# Fitting an antibody to a charged, helical surface

How does an antibody grip a surface where greasy side chains sit among charged ones? It has to cover the hydrocarbon without stranding a charge away from water or a partner. That is the problem posed by this CsbD-like domain-containing protein, whose site spans helices and loops and is rich in acidic residues.

Nothing here was measured: the structures and outcomes all come from computational prediction.

The target sequence: MDYLRIKGNWNELKGRAKQEWADLTDDDLLYEEGREDELLGRIQTRTGRTRDEIRDWFDRQLDML

The starting antibody Fv: VH: EVQLQQSGAELVKPGSSVKISCKTSGDTFTFYRMNWVKQSHGKSLEWIGNIFSFFGYARYNQKFKGKATLTVDKSSSTAYIQLNSLTSEDSAVYYCARRPIGRKTLKALAFDYWGQGTTLTVSS VL: DIVMTQSPASLSASVGDTVTITCRASEFIRNSLTWYQQKQGGSPQLLVYAASNLADAVPSRFSGSGSGTQFSLKINRLQPEDFGTYYCQHVSYSSSAFGGGTKLEIK

A model of the two together, with the target as the first chain:
């Protein structure tokens, strides 16, 4: 299941995100299925990056799974 | 078994827009990478772009930037392509095709499921 | 962008023949090469992935080979159902490129 592959790798993805954007906290990176827009919003607020920058970065990281 | 069901054939006037749908059934996948492919009559396959349903992020072949817009509705497992400012050059069969999320499996580099195609005819 | 050059563009062959179709990448793509079959009136169907792995239910008379930039699809003892068009493809995370296709026709 593709969601389960994301969920099973989420700790690794969080670690990569905190390395990329040092201001992120574990609370910023809390994720629940169906709440992807809220996750994106928290990352955007914390980092000041555009939505497209964040989406592009995550798209590339999730491709590496 | 996974199936991709596309919306029906379209006959439209030049200058108009059209939205073609691609609904996934037969599994419980929440997220996917949906690709769109154009095939003009007697011609090769052209990749239009893809969209990853996680954040709804689309990437486009440069040739189709401004022509095509890709979207997803995760709640209905449906991907869409909208084609704008239609001309006779846009007349073709349009396919949706799915790719796995990540690349760690051998099949990750293949479009393993294809829709049946949607014929678009743009006539004056 | 990576360009896939496929040859021949068309090929006439008889039932029972062995044919080979080639695909060249403009850059090194390791084994990231897929083959599709498209029969008249149908959608493309996955035939070979990762250069040499047959998709499910594909007959063993099909075989893919190659790595790097040069790839081949071989069809042994052609059957009537094998006539159609064949495409190679390379996929990256951000893009895809298809070869121009090879139309395989009955002689």
């Amino acid at each position: 299941m593709d969601y389960l592959r994301i969920k099973g790798n989420w700790n690794e993805l969080k670690g990569r995100a905190k390395q990329e954007w040092a201001d992120l906290t574990d609370d910023d990176l809390l994720y629940e299925e169906g709440r992807e827009d809220e996750l994106l919003g928290r990352i955007q607020t914390r980092t000041g990056r555009t939505r497209d920058e964040i989406r592009d970065w995550f798209d590339r990281q999730l491709d590496m799974l | 078994e996974v199936q991709l069901q596309q919306s029906g054939a379209e006959l439209v006037k030049p200058g108009s827009s059209v939205k073609i749908s691609c609904k996934t059934s037969g599994d419980t996948f929440t997220f996917y990478r949906m690709n769109w492919v154009k095939q003009s009559h007697g011609k090769s396959l052209e990749w239009i772009g893809n969209i990853f349903s996680f954040f709804g992020y689309a990437r486009y072949n440069q040739k189709f930037k401004g022509k095509a817009t890709l979207t997803v509705d995760k709640s209905s497992s449906t991907a869409y392509i909208q084609l704008n400012s239609l001309t006779s050059e846009d007349s073709a069969v349009y396919y949706c095709a799915r790719r796995p999320i990540g690349r760690k499996t051998l099949k990750a580099l293949a479009f393993d499921y294809w829709g049946q195609g949607t014929t678009l005819t743009v006539s004056s | 962008d990576i360009v896939m050059t496929q040859s021949p563009a068309s090929l006439s062959a008889s039932v029972g023949d062995t044919v080979t179709i080639t695909c060249r990448a403009s850059e090194f793509i390791r084994n990231s090469l897929t083959w599709y079959q498209q029969k008249q009136g149908g959608s493309p169907q996955l035939l070979v992935y990762a250069a040499s792995n047959l998709a499910d239910a594909v007959p063993s008379r099909f075989s893919g080979s190659g790595s790097g930039t040069q790839f081949s699809l071989k069809i042994n003892r052609l059957q009537p159902e094998d006539f159609g068009t064949y495409y190679c493809q390379h996929v990256s995370y951000s893009s895809s490129a298809f070869g121009g296709g090879t139309k395989l026709e009955i002689k």

Residues are numbered sequentially along each chain. Every mutant is built on the best design so far, the template, and compared with it.

## Mutant 1

The heavy-chain mutations are Tyr32 to Asn, Phe54 to Leu and Pro100 to Gly. Tyr32 grazes target Asp2, Pro100 has no lasting contact, and Phe54 nestles among target Ile6, Trp10, Tyr31, Glu36, Leu39 and Leu62.

Carrying all three, the binder is predicted to attach less firmly. Leu54 reaches only target Tyr31, while Asn32 and Gly100 make no lasting contact. Lost packing is a plausible cause, though the mutations cannot be separated.

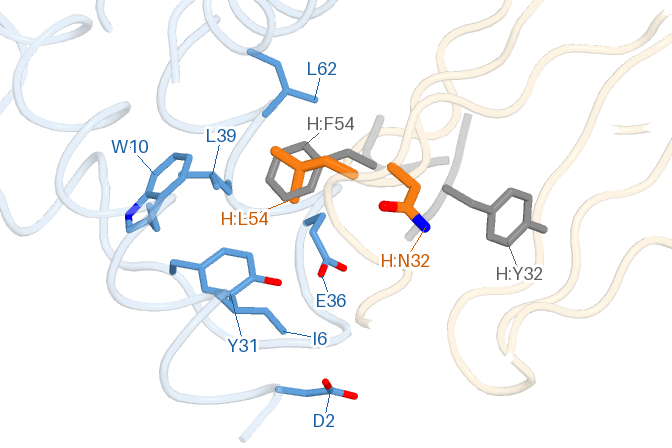
Heavy-chain Phe54 to Leu and Tyr32 to Asn near target Asp2, Ile6 and Trp10, with old side chains gray, new ones orange and target residues blue. Dashes in these pictures mark polar contacts in a single prediction; some don't hold up in repeat predictions, and the text doesn't count them.

## Mutant 2

Heavy-chain Phe31 to Tyr adds a hydroxyl to a ring that rests against target Tyr3, Ile6 and Glu36.

Taken alone, this mutant is predicted to bind more tightly, and it becomes the template. The new ring lies against target Tyr3 and Arg5, and heavy-chain Phe52 picks up target Ile6. A more polar side chain perhaps suits this partly charged edge.

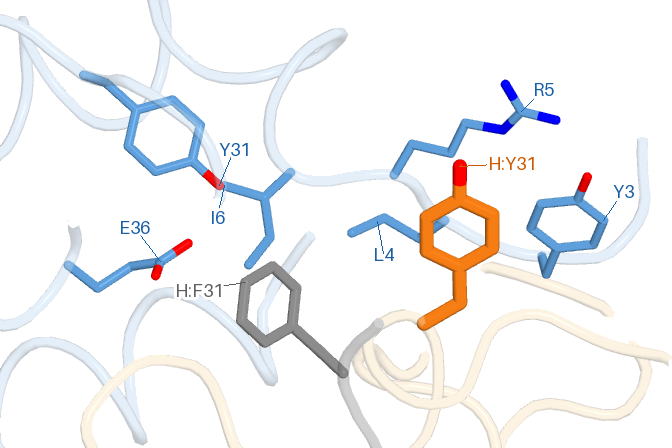
Heavy-chain Phe31 to Tyr beside target Tyr3, Arg5 and Ile6.

## Mutant 3

Heavy-chain Phe54 to Leu now comes by itself. In this template the ring touches target Ile6, Trp10, Tyr31, Glu36 and Leu62.

In silico, this looks like a large downgrade. Leucine keeps only target Ile6 and Glu36, and heavy-chain Tyr31, Phe52 and Phe55 also lose packing. With these neighbors, the smaller side chain apparently cannot hold the patch together.

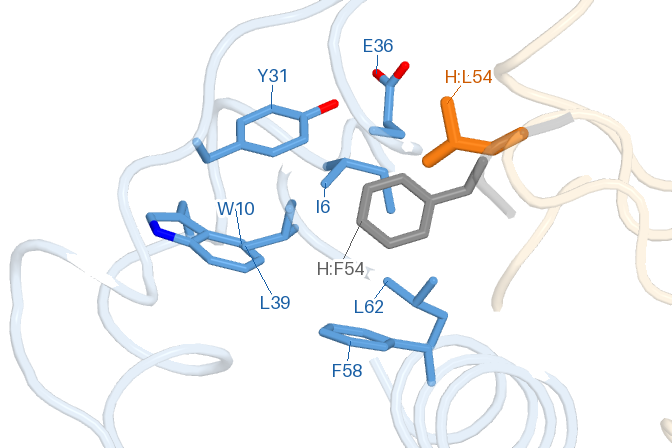
Heavy-chain Phe54 to Leu among target Ile6, Trp10, Tyr31 and Leu62.

## Mutant 4

Heavy-chain Ile101 to Leu moves the branch point of a side chain touching target Leu4 and Leu62.

The mutant is predicted to bind about like the template, which stays. Leu101 shifts to target Asp2, and heavy-chain Thr30 regains a hydrogen bond to target Glu33 as other contacts slip. The gains and losses may simply cancel.

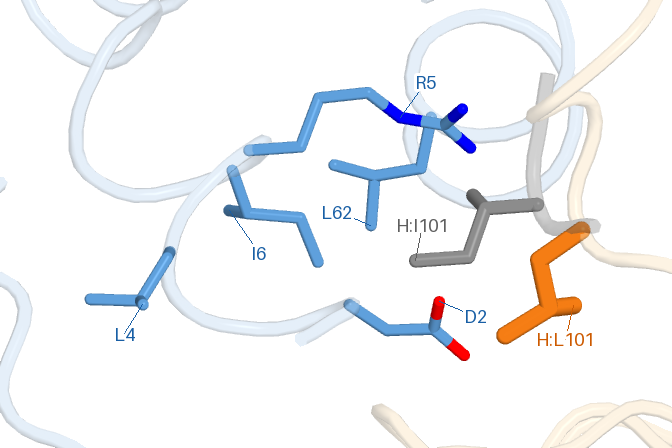
Heavy-chain Ile101 to Leu near target Asp2, Leu4 and Leu62.

## Mutant 5

Next come heavy-chain Tyr31 to Gly, Phe54 to Tyr and Phe55 to Trp. Tyr31 meets target Tyr3 and Arg5, and Phe54 occupies the patch around target Trp10. Phe55 lies against target Glu36, Leu39, Leu40, Arg55 and Phe58.

My read of the prediction: probably a large loss in affinity. No reliable bound structure emerges. Enlarging adjacent rings could crowd the site, but removing Tyr31's side chain could matter too.

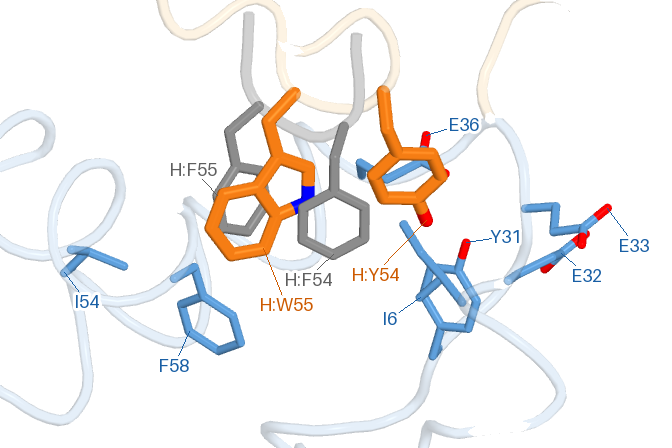
Heavy-chain Phe54 to Tyr and Phe55 to Trp, overlaid on the template's pose near target Ile6, Glu36 and Phe58.

## Mutant 6

This mutant combines heavy-chain Phe54 to Trp, Tyr57 to Arg and Arg103 to Glu. Phe54 sits by target Trp10, and Tyr57 covers target Arg55, Asp56 and Asp59. Arg103 salt-bridges to target Asp63, while its backbone pairs with those of target Asp63 and Leu65.

Of the two designs, the better predicted binder is the template, by far. The mutant cannot be placed with confidence. Putting an acid opposite target Asp63 is one suspect among the three changes.

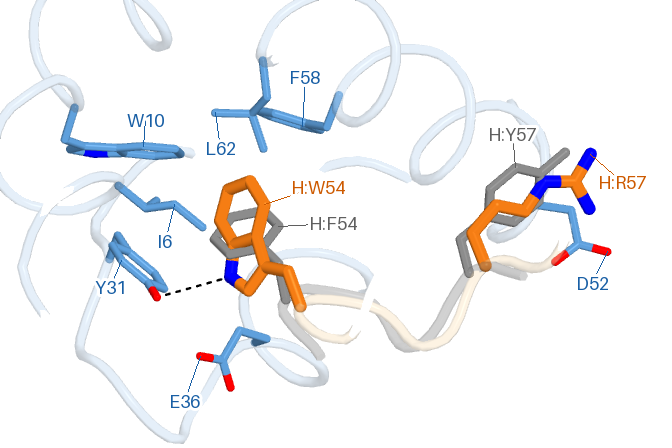
Heavy-chain Phe54 to Trp and Tyr57 to Arg near target Trp10, Asp52 and Phe58.

## Mutant 7

Heavy-chain Phe52 to Met swaps a ring touching target Ile6 and Leu62 for a flexible chain.

With this mutation, the binder is expected to attach less firmly. Met52 leaves both partners for target Asp59. Although heavy-chain Ile101 picks up target Ile6, that apparently does not compensate in this template.

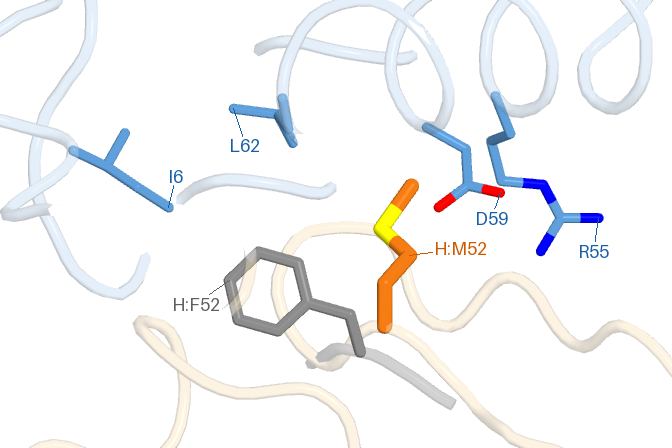
Heavy-chain Phe52 to Met near target Ile6, Asp59 and Leu62.

## Mutant 8

Heavy-chain Tyr31 to Leu and Phe52 to Gln join light-chain Tyr93 to His. The old rings touch, respectively, target Tyr3 and Arg5, Ile6 and Leu62, and Arg60 and Asp63.

This mutant is predicted to bind less tightly than the template. Gln52 and His93 gain hydrogen bonds to target Asp59 and Asp63, but packing on target Tyr3 and Ile6 thins. Exposed hydrogen bonds compete with water and may not repay that loss.

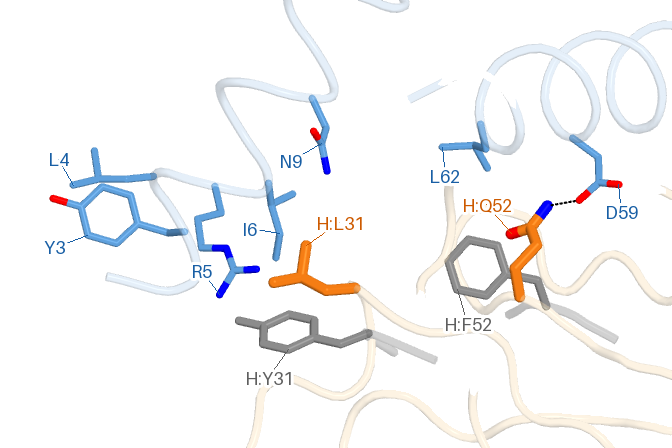
Heavy-chain Tyr31 to Leu and Phe52 to Gln near target Arg5, Asp59 and Leu62.

## Mutant 9

Here the mutations are heavy-chain Gly56 to Pro and Arg103 to Pro, plus light-chain Tyr93 to Arg. Gly56 brushes target Arg55, Arg103 holds target Asp63 and Leu65, and Tyr93 touches target Arg60 and Asp63.

Computationally, this looks like a major downgrade. Pro103 ends up against target Asp2, Tyr3 and Leu4, with the old salt bridge and backbone pairing gone. Proline has neither a charge nor a backbone NH, which could contribute, though it is not tested alone.

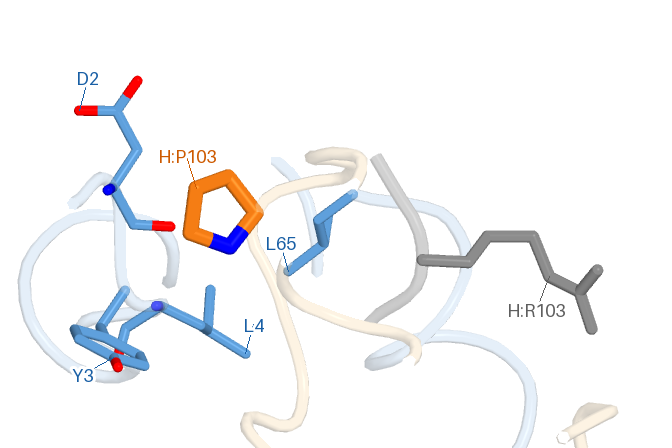
Heavy-chain Arg103 to Pro, with the old binder overlaid on the new pose near target Asp2, Tyr3, Leu4 and Leu65.

## Mutant 10

Heavy-chain Phe55 to Tyr adds a hydroxyl to the ring lodged against target Leu39, Leu40 and Phe58. This residue's backbone also hydrogen-bonds to target Arg55.

The mutant is predicted to bind far worse than the template, and no dependable pose is found. A snug, oily pocket probably offers a hydroxyl neither room nor a partner.

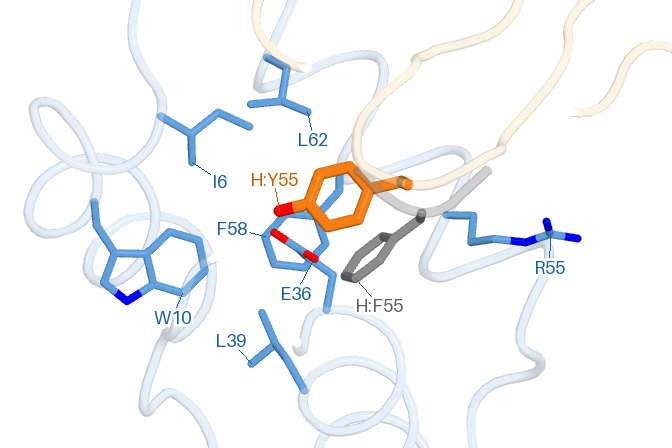
Heavy-chain Phe55 to Tyr, overlaid on the template's pose near target Leu39, Arg55 and Phe58.

## Mutant 11

Heavy-chain Arg33 to Pro, Phe55 to His and Tyr57 to Phe arrive together. Arg33 engages both the side chain and backbone of target Asp59, Phe55 fills its pocket, and Tyr57 covers target Arg55, Asp56 and Asp59.

The modelling points to a probable steep loss in affinity, with no trustworthy pose. Either the missing salt bridge or a polar ring at position 55 could be responsible, and Phe57 cannot be judged separately.

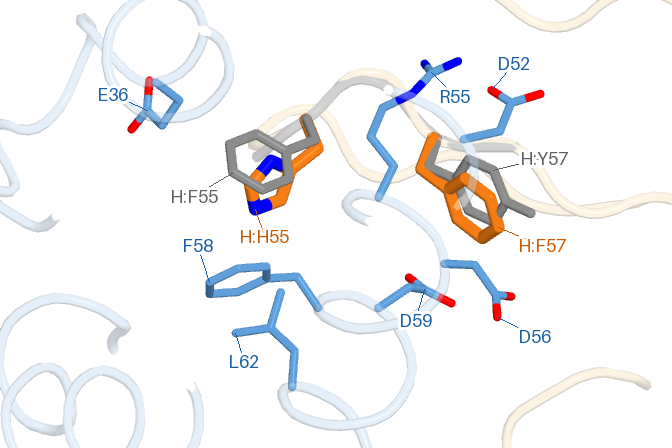
Heavy-chain Phe55 to His and Tyr57 to Phe, overlaid on the template's pose near target Arg55, Phe58 and Asp59.

## Mutant 12

Heavy-chain Tyr57 to Asp replaces the ring lying across target Arg55, Asp56 and Asp59.

Between template and mutant, the prediction strongly favors the template. The mutant finds no convincing placement. Aspartate likely costs twice, giving up the ring's broad surface and bringing negative charge to an acidic stretch of helix.

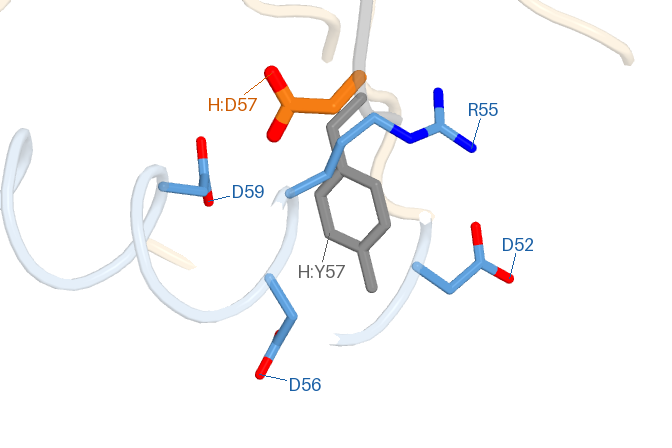
Heavy-chain Tyr57 to Asp, overlaid on the template's pose near target Asp52, Arg55, Asp56 and Asp59.

## Mutant 13

The heavy-chain mutations are Arg33 to Glu, Ile101 to Val and Thr105 to Ser. Arg33 pairs with target Asp59, Ile101 touches target Leu4 and Leu62, and Thr105 skims target Asp2.

Carrying these, the binder is predicted to attach much less firmly, and its position is uncertain. Reversing the charge opposite target Asp59 seems the likeliest cause, although the two trimmed side chains may contribute.

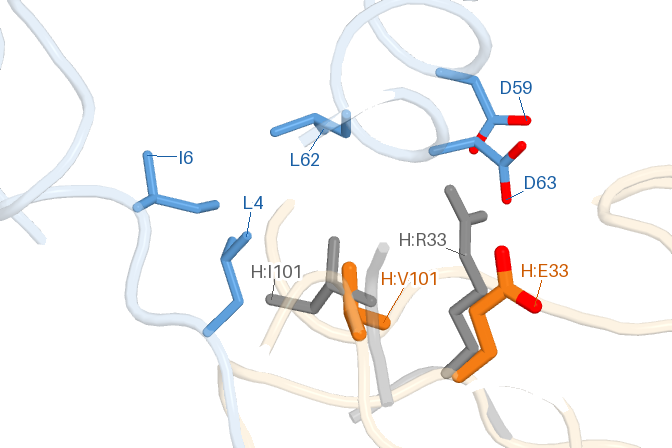
Heavy-chain Ile101 to Val and Arg33 to Glu, overlaid on the template's pose near target Leu4, Asp59 and Leu62.

## Mutant 14

This mutant has heavy-chain Tyr31 to Asn, Phe52 to Met and Arg99 to Lys. Tyr31 touches target Tyr3 and Arg5, Phe52 touches target Ile6 and Leu62, and Arg99 salt-bridges to target Asp63.

It is expected to bind more tightly, and all three mutations enter the template. Asn31 hydrogen-bonds to the backbone of target Ile6, Met52 meets target Phe58 and Asp59, and Lys99 only grazes target Asp63. Heavy-chain Asp27 gains a salt bridge to target Arg5. Since Met52 alone was unfavorable, the gain presumably depends on its companions.

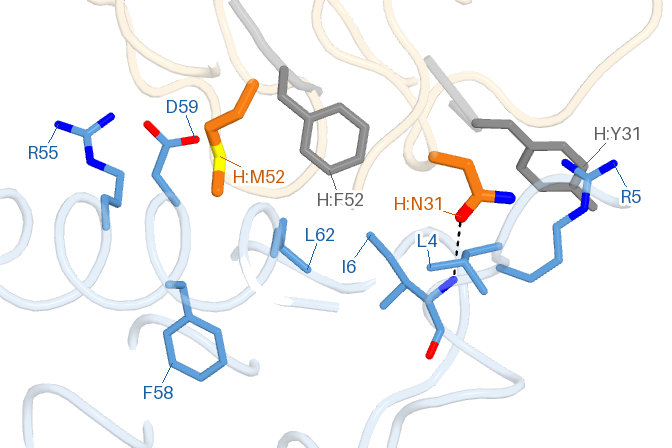
Heavy-chain Phe52 to Met and Tyr31 to Asn near target Arg5, Ile6, Phe58 and Asp59.

## Mutant 15

Heavy-chain Phe54 to Leu returns in the new template, where the ring touches target Ile6, Trp10, Tyr31, Glu36 and Leu39.

In silico, it looks like a wash, and Phe54 stays. Leucine contacts target Ile6, Glu36 and Leu62. The contacts do not fully explain the contrast with mutant 3, but the ring's importance seems to depend on its neighbors.

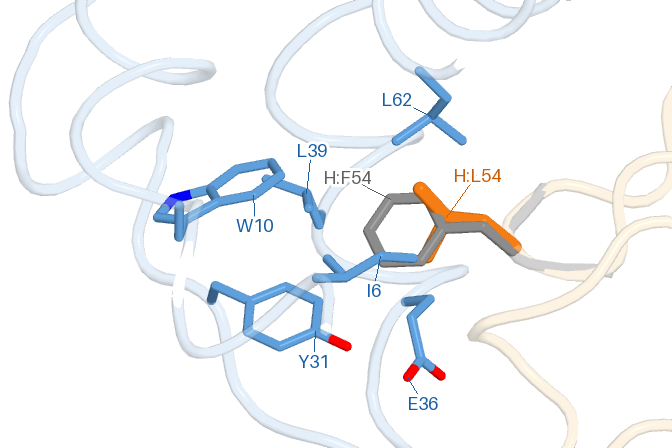
Heavy-chain Phe54 to Leu among target Ile6, Trp10, Glu36 and Leu62.

## Mutant 16

The heavy-chain mutations are Asn31 to Asp, Gly56 to Asp and Ile101 to Leu. Asn31 touches target Arg5 and bonds to the Ile6 backbone, Gly56's backbone bonds to target Arg55, and Ile101 contacts target Leu4, Ile6 and Leu62.

The mutant is predicted to bind better than the template and replaces it. Asp31 keeps its hydrogen bond and adds a salt bridge to target Arg5. Leu101 retains the same partners, while heavy-chain Asp56 merely brushes target Arg55. The new charge pair is an attractive explanation, but no mutant isolates it.

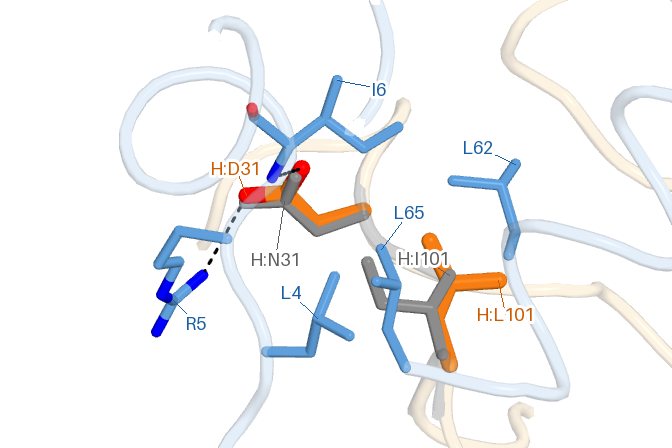
Heavy-chain Ile101 to Leu and Asn31 to Asp near target Leu4, Arg5, Ile6 and Leu62.

## What this target wants

The best design overall is mutant 16: VH: EVQLQQSGAELVKPGSSVKISCKTSGDTFTDYRMNWVKQSHGKSLEWIGNIMSFFDYARYNQKFKGKATLTVDKSSSTAYIQLNSLTSEDSAVYYCARKPLGRKTLKALAFDYWGQGTTLTVSS VL: DIVMTQSPASLSASVGDTVTITCRASEFIRNSLTWYQQKQGGSPQLLVYAASNLADAVPSRFSGSGSGTQFSLKINRLQPEDFGTYYCQHVSYSSSAFGGGTKLEIK

It differs from the start by heavy-chain Phe31 to Asp, Phe52 to Met, Gly56 to Asp, Arg99 to Lys and Ile101 to Leu. It is predicted to bind far better, with a confidently modelled interface.

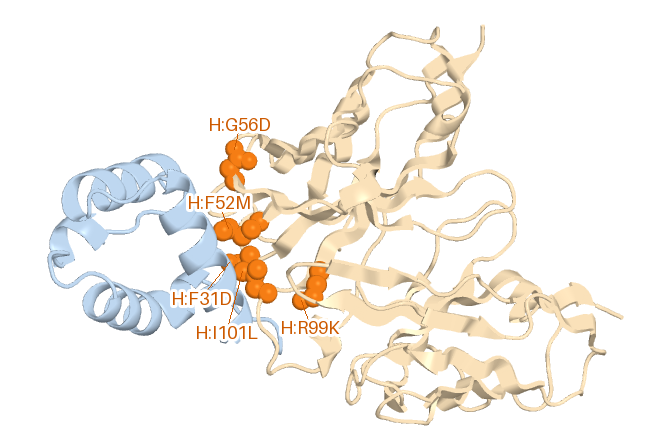
The final complex, with the target pale blue, the binder pale orange and side chains that differ from the start as orange spheres.

The predictions favor a hydrophobic center supplied by the heavy chain. Position 55 wants phenylalanine against target Leu39, Leu40 and Phe58. Phenylalanine is also the safer choice at 54, where leucine is tolerated in only one setting. Isoleucine or leucine suits 101, and methionine at 52 succeeds only alongside other changes.

Around that center, they favor matched charges. Heavy-chain Arg33, Arg59 and Arg103 face target Asp56, Asp59 and Asp63, while heavy-chain Asp27 and a polar or acidic residue at 31 face target Arg5. Heavy-chain Tyr57 and light-chain Tyr93 cover the charged helix.

They argue against bulkier or more polar rings at heavy-chain 55 and an acid at 57. With less certainty, because these appear only in combinations, they also discourage acids or prolines at heavy-chain 33 and 103.